# Side-chain substitutions in a minibinder against a BrnT family toxin

The target is a bacterial toxin of the BrnT family, with the sequence: MKFEWDESKRLSNIRKHGIDFSDVPVVFNGLIVTVEDERFDYGEQRFVTFGLLQGYLVAVVHTESYDYIRIISTRKATKNEQKTYFEQI

The starting design is a minibinder of 92 residues: MSEEDREFAEALARAMKKRRDRAIAALENREALRKFIPEEKREAFLELLKMNPLSLSSDELQRALVGFAELMNVLMAVEEEARRRASGQQQQ

Here is the predicted structure of the unmutated complex.
């Protein structure tokens, strides 16, 4: 599995959330919960994956294709999202 | 405790109860775990499973959540190793 991202988005995510996309691939090595992000019509299929990163549960917004994941944003999971994670794992 | 915190603590408590027997069985298999975590961590996970999330402060609840997620990752690793041994892929 390969990972990619927009460099300007990586820098913005560090500034906004303190999370560098280069650290995020490890999330997908653990127990994860992935849901389709249907909040908007993005013109592409987007997902939110919840998992553990560096002592936090995080929400990773991404797209997928057959051999790569494009990371769009990563933030700490909300309490409700953490509740959902534990209900599903 | 706020309503949101209470609902979260109840969800964590249900998740821990649902998985407690599986987690304890895995944590008691010391030889298998020695490949994945040190003994101090194993003991910390056992203490975690004794906690009541509804009695925890918000900070304690957040730490318990992270600890339980770490424990579930360990369980996944142990179970994957067991599958590899059952399939004879341990030695390649």
């Amino acid at each position: 599995m390969k990972f990619e991202w927009d460099e300007s988005k990586r820098l913005s995510n560090i500034r906004k959330h303190g999370i560098d996309f280069s650290d995020v691939p490890v999330v997908f090595n653990g127990l994860i919960v992935t849901v389709e992000d249907e909040r908007f019509d993005y013109g592409e299929q987007r997902f939110v994956t919840f998992g553990l990163l560096q002592g936090y549960l995080v929400a990773v917004v991404h797209t997928e294709s057959y051999d790569y994941i494009r990371i769009i944003s990563t933030r700490k999971a909300t309490k409700n999202e953490q509740k959902t994670y534990f209900e599903q794992i | 405790m706020s309503e949101e915190d209470r609902e979260f603590a109840e969800a964590l408590a249900r998740a821990m109860k649902k998985r407690r027997d599986r987690a304890i069985a895995a944590l008691e298999n010391r030889e298998a775990l020695r490949k994945f975590i040190p003994e101090e961590k194993r003991e910390a996970f056992l203490e975690l499973l004794k906690m009541n999330p509804l009695s925890l402060s918000s900070d304690e609840l957040q730490r318990a959540l992270v600890g339980f997620a770490e424990l579930m990752n360990v369980l996944m690793a142990v179970e994957e190793e067991a599958r590899r041994r059952a399939s004879g892929q341990q030695q390649q």

All structures and outcomes described here are computed predictions, and none comes from a laboratory measurement.

The binder rests on the target through its first and fourth helices. Helix 1 runs along the target helix that bears Lys79, Gln82, Lys83, Phe86 and Glu87, and reaches the loop residue Ile89. Helix 4 covers the target's strand residues Leu52 and Leu57 and its loop residues Gly30, Leu31 and Gly55. The two helices converge on target Phe86. Each mutant is made from the running best, initially the starting design, and is compared with it.

1. With aspartate 5 changed to asparagine, the predicted affinity of the binder for the target holds steady. This helix 1 residue trades a salt bridge with target Lys79 for a hydrogen bond to the same lysine. A neutral polar partner apparently serves as well as a charged one. The starting design remains the running best.

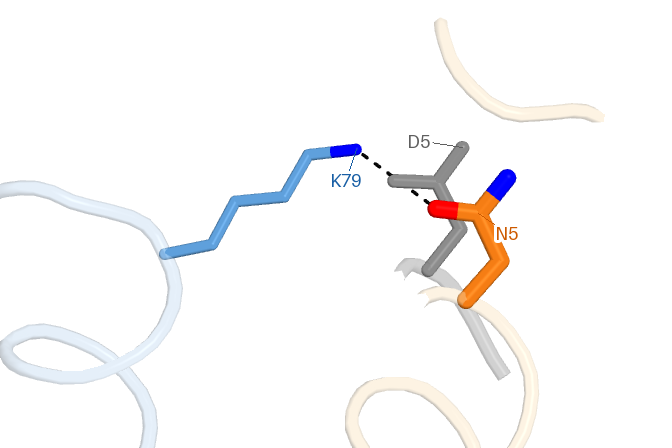
Aspartate 5 to asparagine beside target Lys79, with the old side chain in gray, the new one in orange and the target in blue. These views use one predicted model apiece and draw its polar contacts as dashes; the discussion ignores those that don't recur across predictions.

2. The glutamate 70 to tyrosine mutant is expected to bind on par with the running best. Either side chain lies against target Leu52 from helix 4. Binder Ala69 gains contact with target Leu57 and binder Asn73 hydrogen-bonds to target Tyr85, but binder Leu12 leaves target Phe86. These shifts may cancel, and glutamate stays.

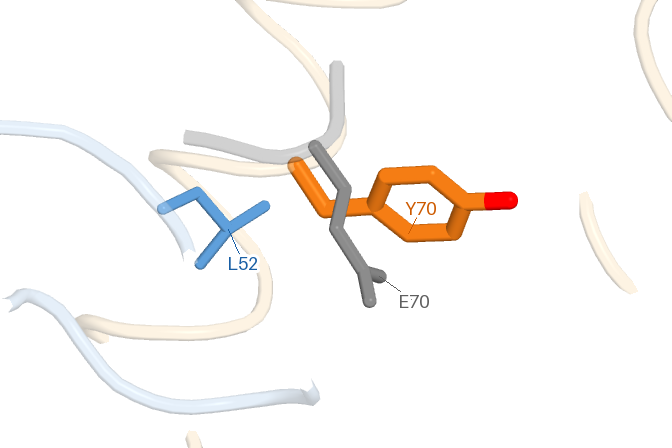
Glutamate 70 to tyrosine beside target Leu52.

3. Checked computationally, arginine 19 to histidine looks like a large upgrade. In helix 1, histidine keeps arginine's hydrogen bond to the backbone of target Ile89 and also nestles against that residue. The neighboring binder Lys18 gains both kinds of contact with Ile89. The compact ring probably fits this loop better than the long arginine does, letting two side chains engage it. His19 is carried forward.

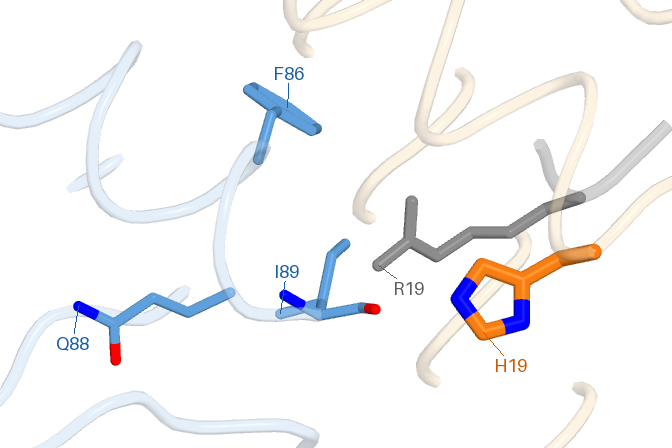
Arginine 19 to histidine, with target Phe86, Gln88 and Ile89.

4. Once alanine 15 is changed to leucine, the modelled binder holds the target as before. Leucine retains this helix 1 position's contact with target Phe86 and extends to Ile89. However, binder Asp5 loses its salt bridge to target Lys79, and binder Leu12 and Lys18 no longer rest against target Phe86 and Ile89, respectively. The local gain seems to be offset, and alanine is retained.

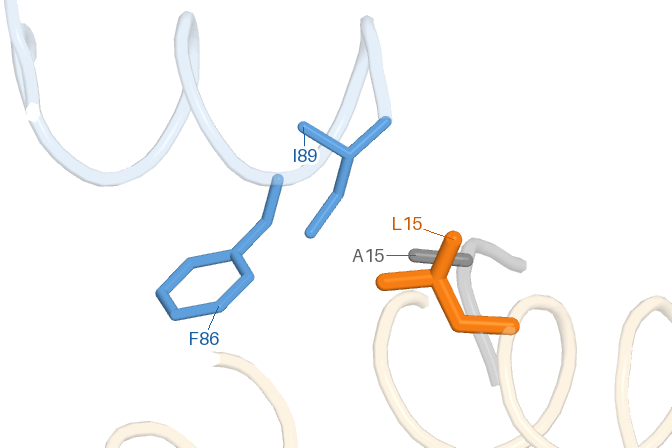
Alanine 15 to leucine, with target Phe86 and Ile89.

5. With methionine 76 changed to glutamate, the binder is predicted to grip the target more loosely than the running best does. Methionine, in helix 4, lies across target Gly30 and Leu31. Glutamate meets only Leu31, and binder Lys18 loses its packing against target Ile89. Holding a carboxylate against this uncharged loop plausibly carries a desolvation cost. Methionine stays.

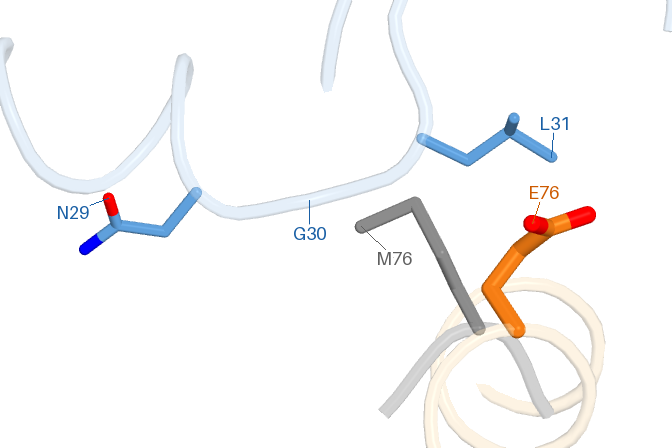
Methionine 76 to glutamate, with target Asn29, Gly30 and Leu31.

6. Histidine 19 to tryptophan is expected to make the binder less potent at binding the target. Tryptophan lies against target Ile89 and hydrogen-bonds to its backbone just as histidine does, so the contacts do not explain the decline. The larger ring may simply fit less comfortably. His19 is kept.

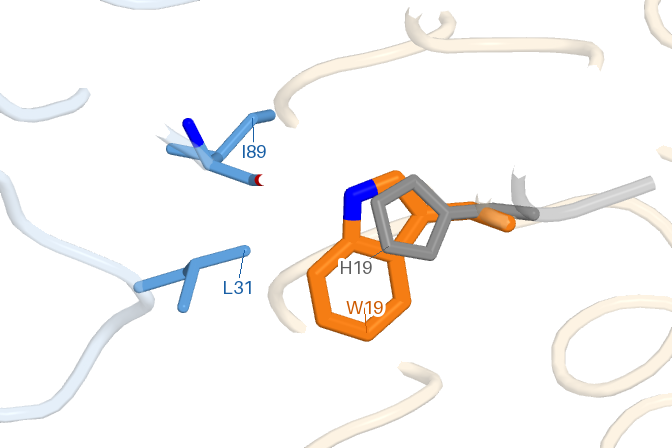
Histidine 19 to tryptophan, with target Leu31 and Ile89.

7. With phenylalanine 68 changed to tyrosine, the computed affinity falls. Both rings meet target Phe86 from helix 4, and binder Met72 even gains contact with target Ile89. No lost contact accounts for the result, although the added hydroxyl may be poorly accommodated in these nonpolar surroundings. Phenylalanine stays.

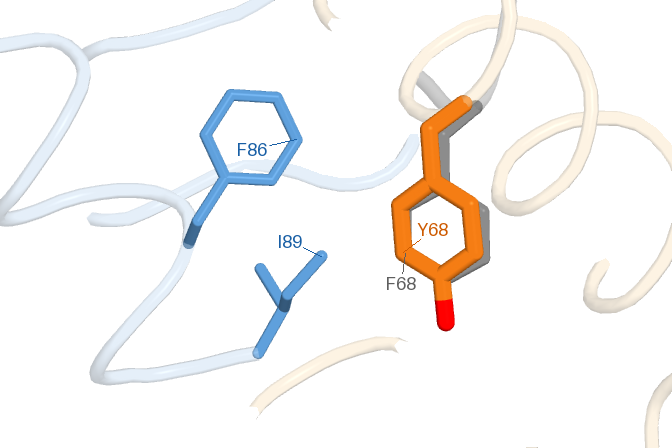
Phenylalanine 68 to tyrosine, with target Phe86 and Ile89.

8. The methionine 76 to arginine mutant is predicted to bind more weakly than the running best. Arginine keeps contact with target Gly30 and hydrogen-bonds to the backbone of Asn29, but gives up Leu31. Binder Ala69 and Met72 gain packing against target Phe86 and Ile89, respectively, while binder Lys18 and Asn73 lose theirs against target Ile89 and Gly30. The new bond seems not to repay the cost of a long, charged side chain here, and the substitution is dropped.

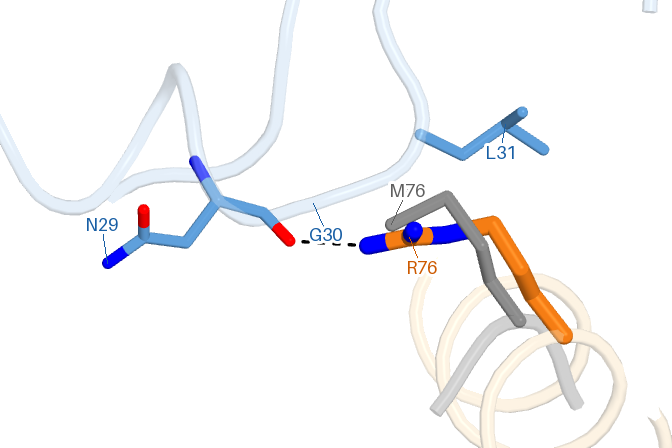
Methionine 76 to arginine, with target Asn29, Gly30 and Leu31.

9. In the model, methionine 76 to glutamine looks like a downgrade. Glutamine touches target Leu31 but not Gly30, and contacts elsewhere are unchanged. Since it is neutral, charge alone cannot explain the results at this position. A polar tip on a long side chain may be what suits the loop poorly. Methionine is again retained.

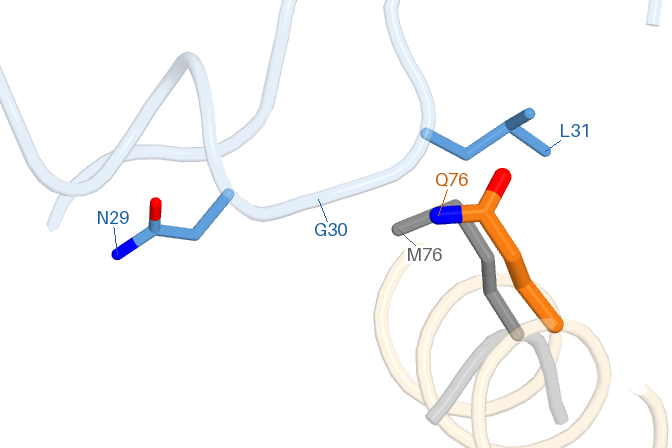
Methionine 76 to glutamine, with target Asn29, Gly30 and Leu31.

10. Once alanine 11 is changed to tyrosine, the binder is predicted to hold the target far more loosely. In the running best, this helix 1 alanine only grazes target Lys83, Phe86 and Glu87, whereas tyrosine presses against Lys83 and Glu87. The helices probably approach too closely here to admit an aromatic ring without strain. Alanine stays.

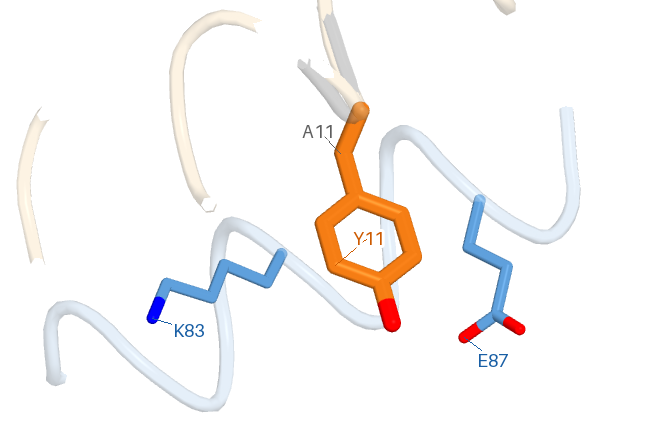
Alanine 11 to tyrosine, with target Lys83 and Glu87.

11. With asparagine 73 changed to glutamine, the modelled grip is far looser than that of the running best. Both side chains touch target Gly30 from helix 4, but only asparagine hydrogen-bonds to the backbone of target Leu31. A backbone partner has little freedom to adjust, so one extra methylene probably carries the amide out of register. Asparagine is kept.

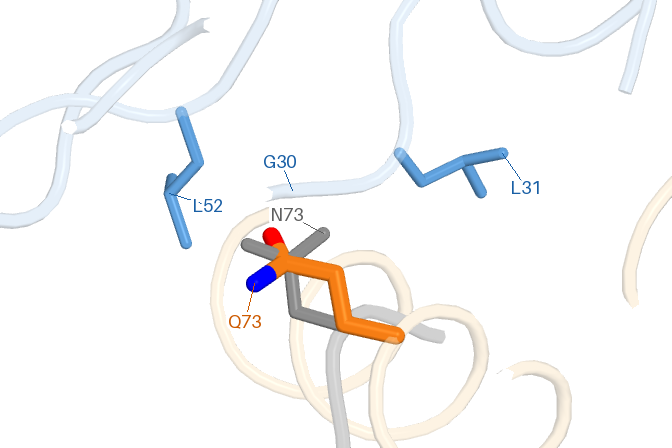
Asparagine 73 to glutamine, with target Gly30, Leu31 and Leu52.

12. Leucine 75 to arginine is expected to make the binder more potent at binding the target. Leucine at this helix 4 position has no consistent contact with the target, and arginine merely brushes target Leu31, so direct contacts explain little. A charged side chain may be better suited to a partly exposed site at the rim. Arg75 joins His19 in the running best.

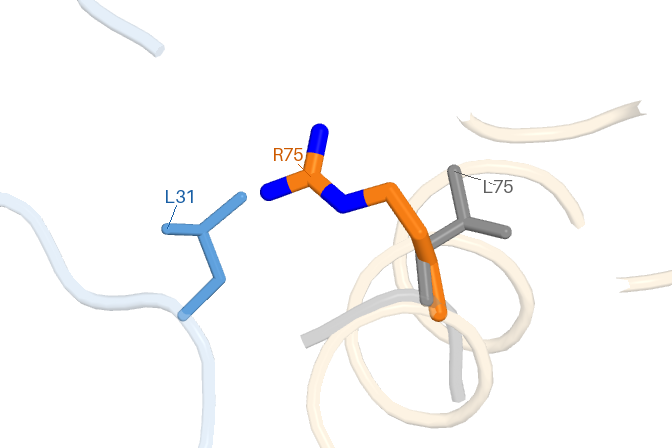
Leucine 75 to arginine beside target Leu31.

13. With alanine 69 changed to methionine, the predicted affinity falls sharply. Alanine, in helix 4, sits just within reach of target Leu52, Leu57, Tyr85 and Phe86, and methionine bears on all four. Although the chemistry matches this hydrophobic patch, the space is probably too shallow for the longer side chain. More contact need not mean a better fit, and alanine stays.

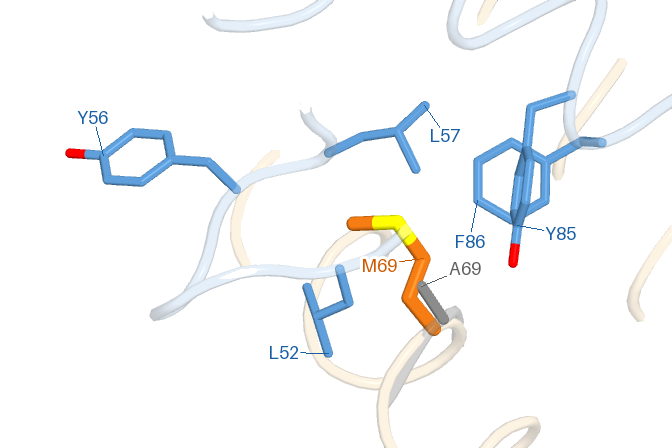
Alanine 69 to methionine, with target Leu52, Tyr56, Leu57, Tyr85 and Phe86.

14. The methionine 76 to leucine mutant is expected to bind on par with the running best. Leucine stays against target Gly30 but loses Leu31. Another nonpolar side chain thus appears acceptable without reproducing all of methionine's contacts. The running best is unchanged.

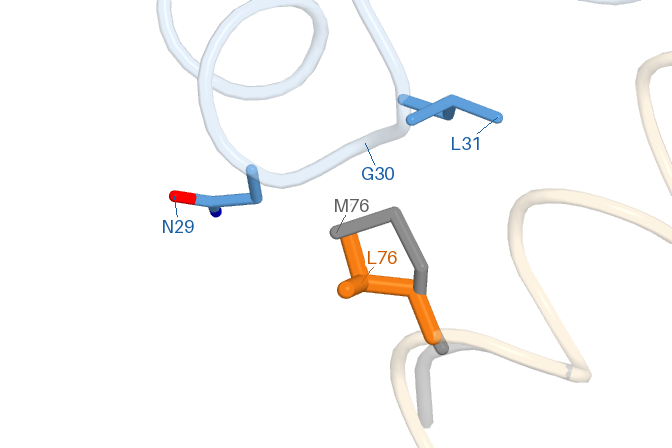
Methionine 76 to leucine, with target Asn29, Gly30 and Leu31.

15. By computation, phenylalanine 8 to leucine looks like a large upgrade. In the running best, this helix 1 phenylalanine contacts only target Lys83. Leucine settles among target Lys79, Gln82 and Lys83, and binder Ala69 comes to rest on target Leu52. The smaller, branched side chain probably fits between the aliphatic stems of these polar residues, letting the binder seat more closely. Leu8 is carried forward with His19 and Arg75.

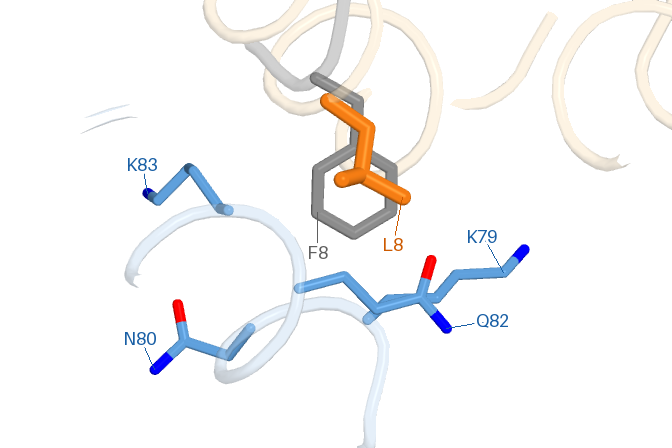
Phenylalanine 8 to leucine, with target Lys79, Asn80, Gln82 and Lys83.

16. Once glutamate 4 is changed to glutamine, the modelled binder holds the target as before. Near the start of helix 1, either residue leans on target Lys79. The contact seems to owe little to the negative charge, and glutamate is retained.

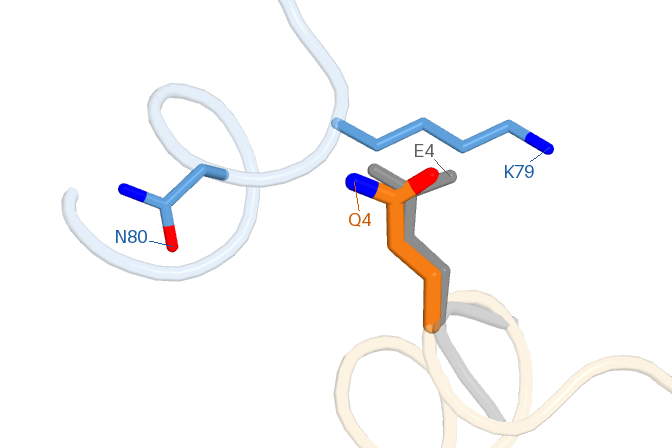
Glutamate 4 to glutamine, with target Lys79 and Asn80.

17. With glutamate 7 changed to tryptophan, the binder is predicted to grip the target about as tightly as the running best does. A salt bridge from helix 1 to target Lys83 gives way to packing against the same residue. Lysine offers both a charged tip and a hydrocarbon stem, which may make the two arrangements comparable. Glutamate stays.

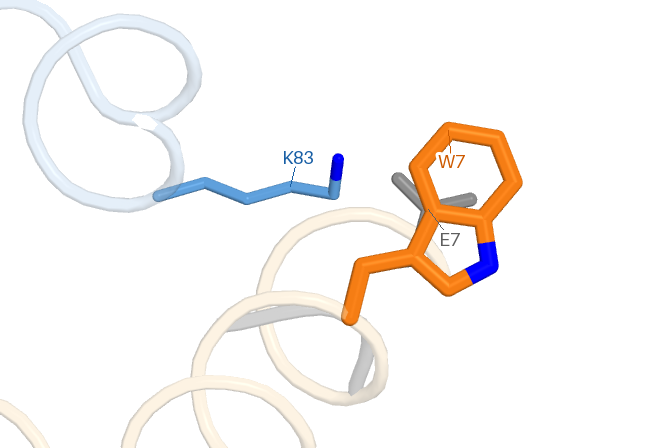
Glutamate 7 to tryptophan beside target Lys83.

18. Methionine 76 to asparagine is expected to leave the binder about equally potent at binding the target. Asparagine loses target Gly30 and only skims Leu31, so methionine's packing appears dispensable in this design. A short polar residue may avoid the cost that longer ones incur at the loop, though those were tested before Arg75 and Leu8 entered the binder. Methionine is kept.

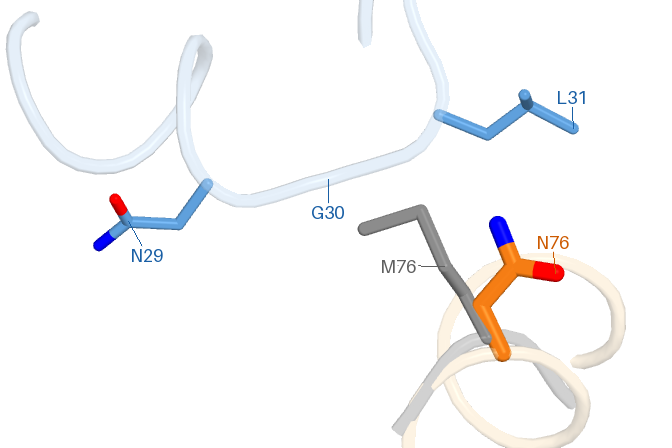
Methionine 76 to asparagine, with target Asn29, Gly30 and Leu31.

19. With alanine 15 changed to glutamate, the computed affinity falls steeply. Glutamate keeps contact with target Phe86 and adds Glu87, placing an acid beside both a nonpolar ring and another acid. Binder Leu12 leaves Phe86, and at target Ile89, binder Lys18 loses its hydrogen bond and His19 its packing. Since leucine is tolerated here, charge is a likelier cause than size. Alanine stays.

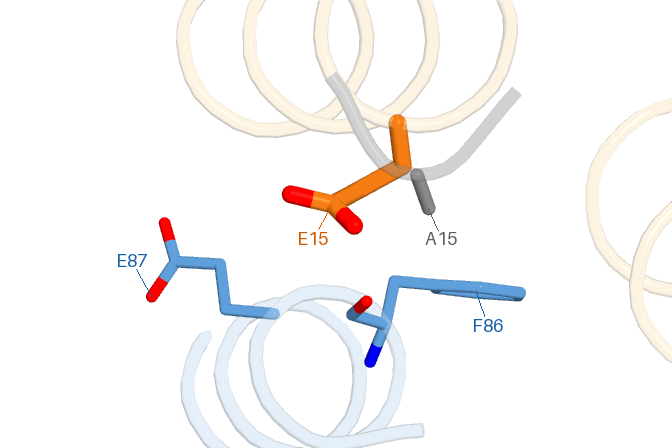
Alanine 15 to glutamate, with target Phe86 and Glu87.

The best design overall is mutant 15, which combines phenylalanine 8 to leucine, arginine 19 to histidine and leucine 75 to arginine. It is predicted to bind far better than the starting design, and its interface is modelled with confidence. Its sequence is: MSEEDRELAEALARAMKKHRDRAIAALENREALRKFIPEEKREAFLELLKMNPLSLSSDELQRALVGFAELMNVRMAVEEEARRRASGQQQQ

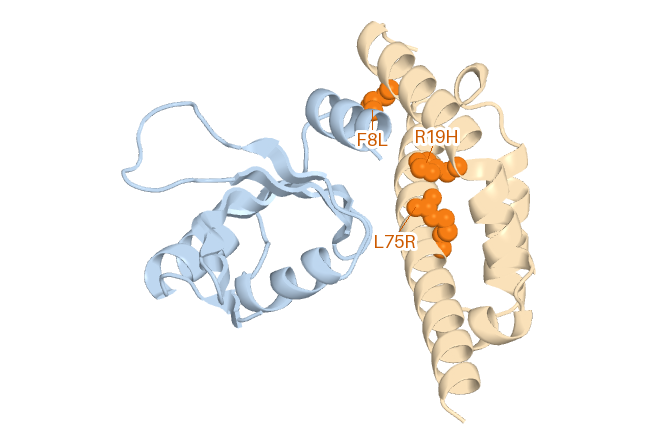
The final complex, with the target in pale blue, the binder in pale orange and the side chains that differ from the start as orange spheres.

Against this target, the predictions favor a nonpolar center in which binder Leu12, Ala15, Leu65 and Phe68 surround target Phe86. Around it they favor closely fitted side chains: leucine at position 8 among target Lys79, Gln82 and Lys83, histidine at 19 alongside Lys18 at target Ile89, and asparagine at 73 bonded to the backbone of target Leu31. Binder positions 11 and 69 appear to need small residues, and arginine is preferred to leucine at 75. Positions 4, 5, 7 and 70 are more permissive, each giving up its negative charge individually with little predicted effect. Position 76 accepts methionine, leucine or the short asparagine.

The predictions disfavor bulk at binder positions 11 and 69, an acid at 15 and a longer amide at 73 most strongly. They also weigh against arginine or tryptophan at 19, a ring hydroxyl at 68, and long polar or charged residues at 76. Across this modelled interface, a side chain's fit seems to matter more than how much of the target it touches.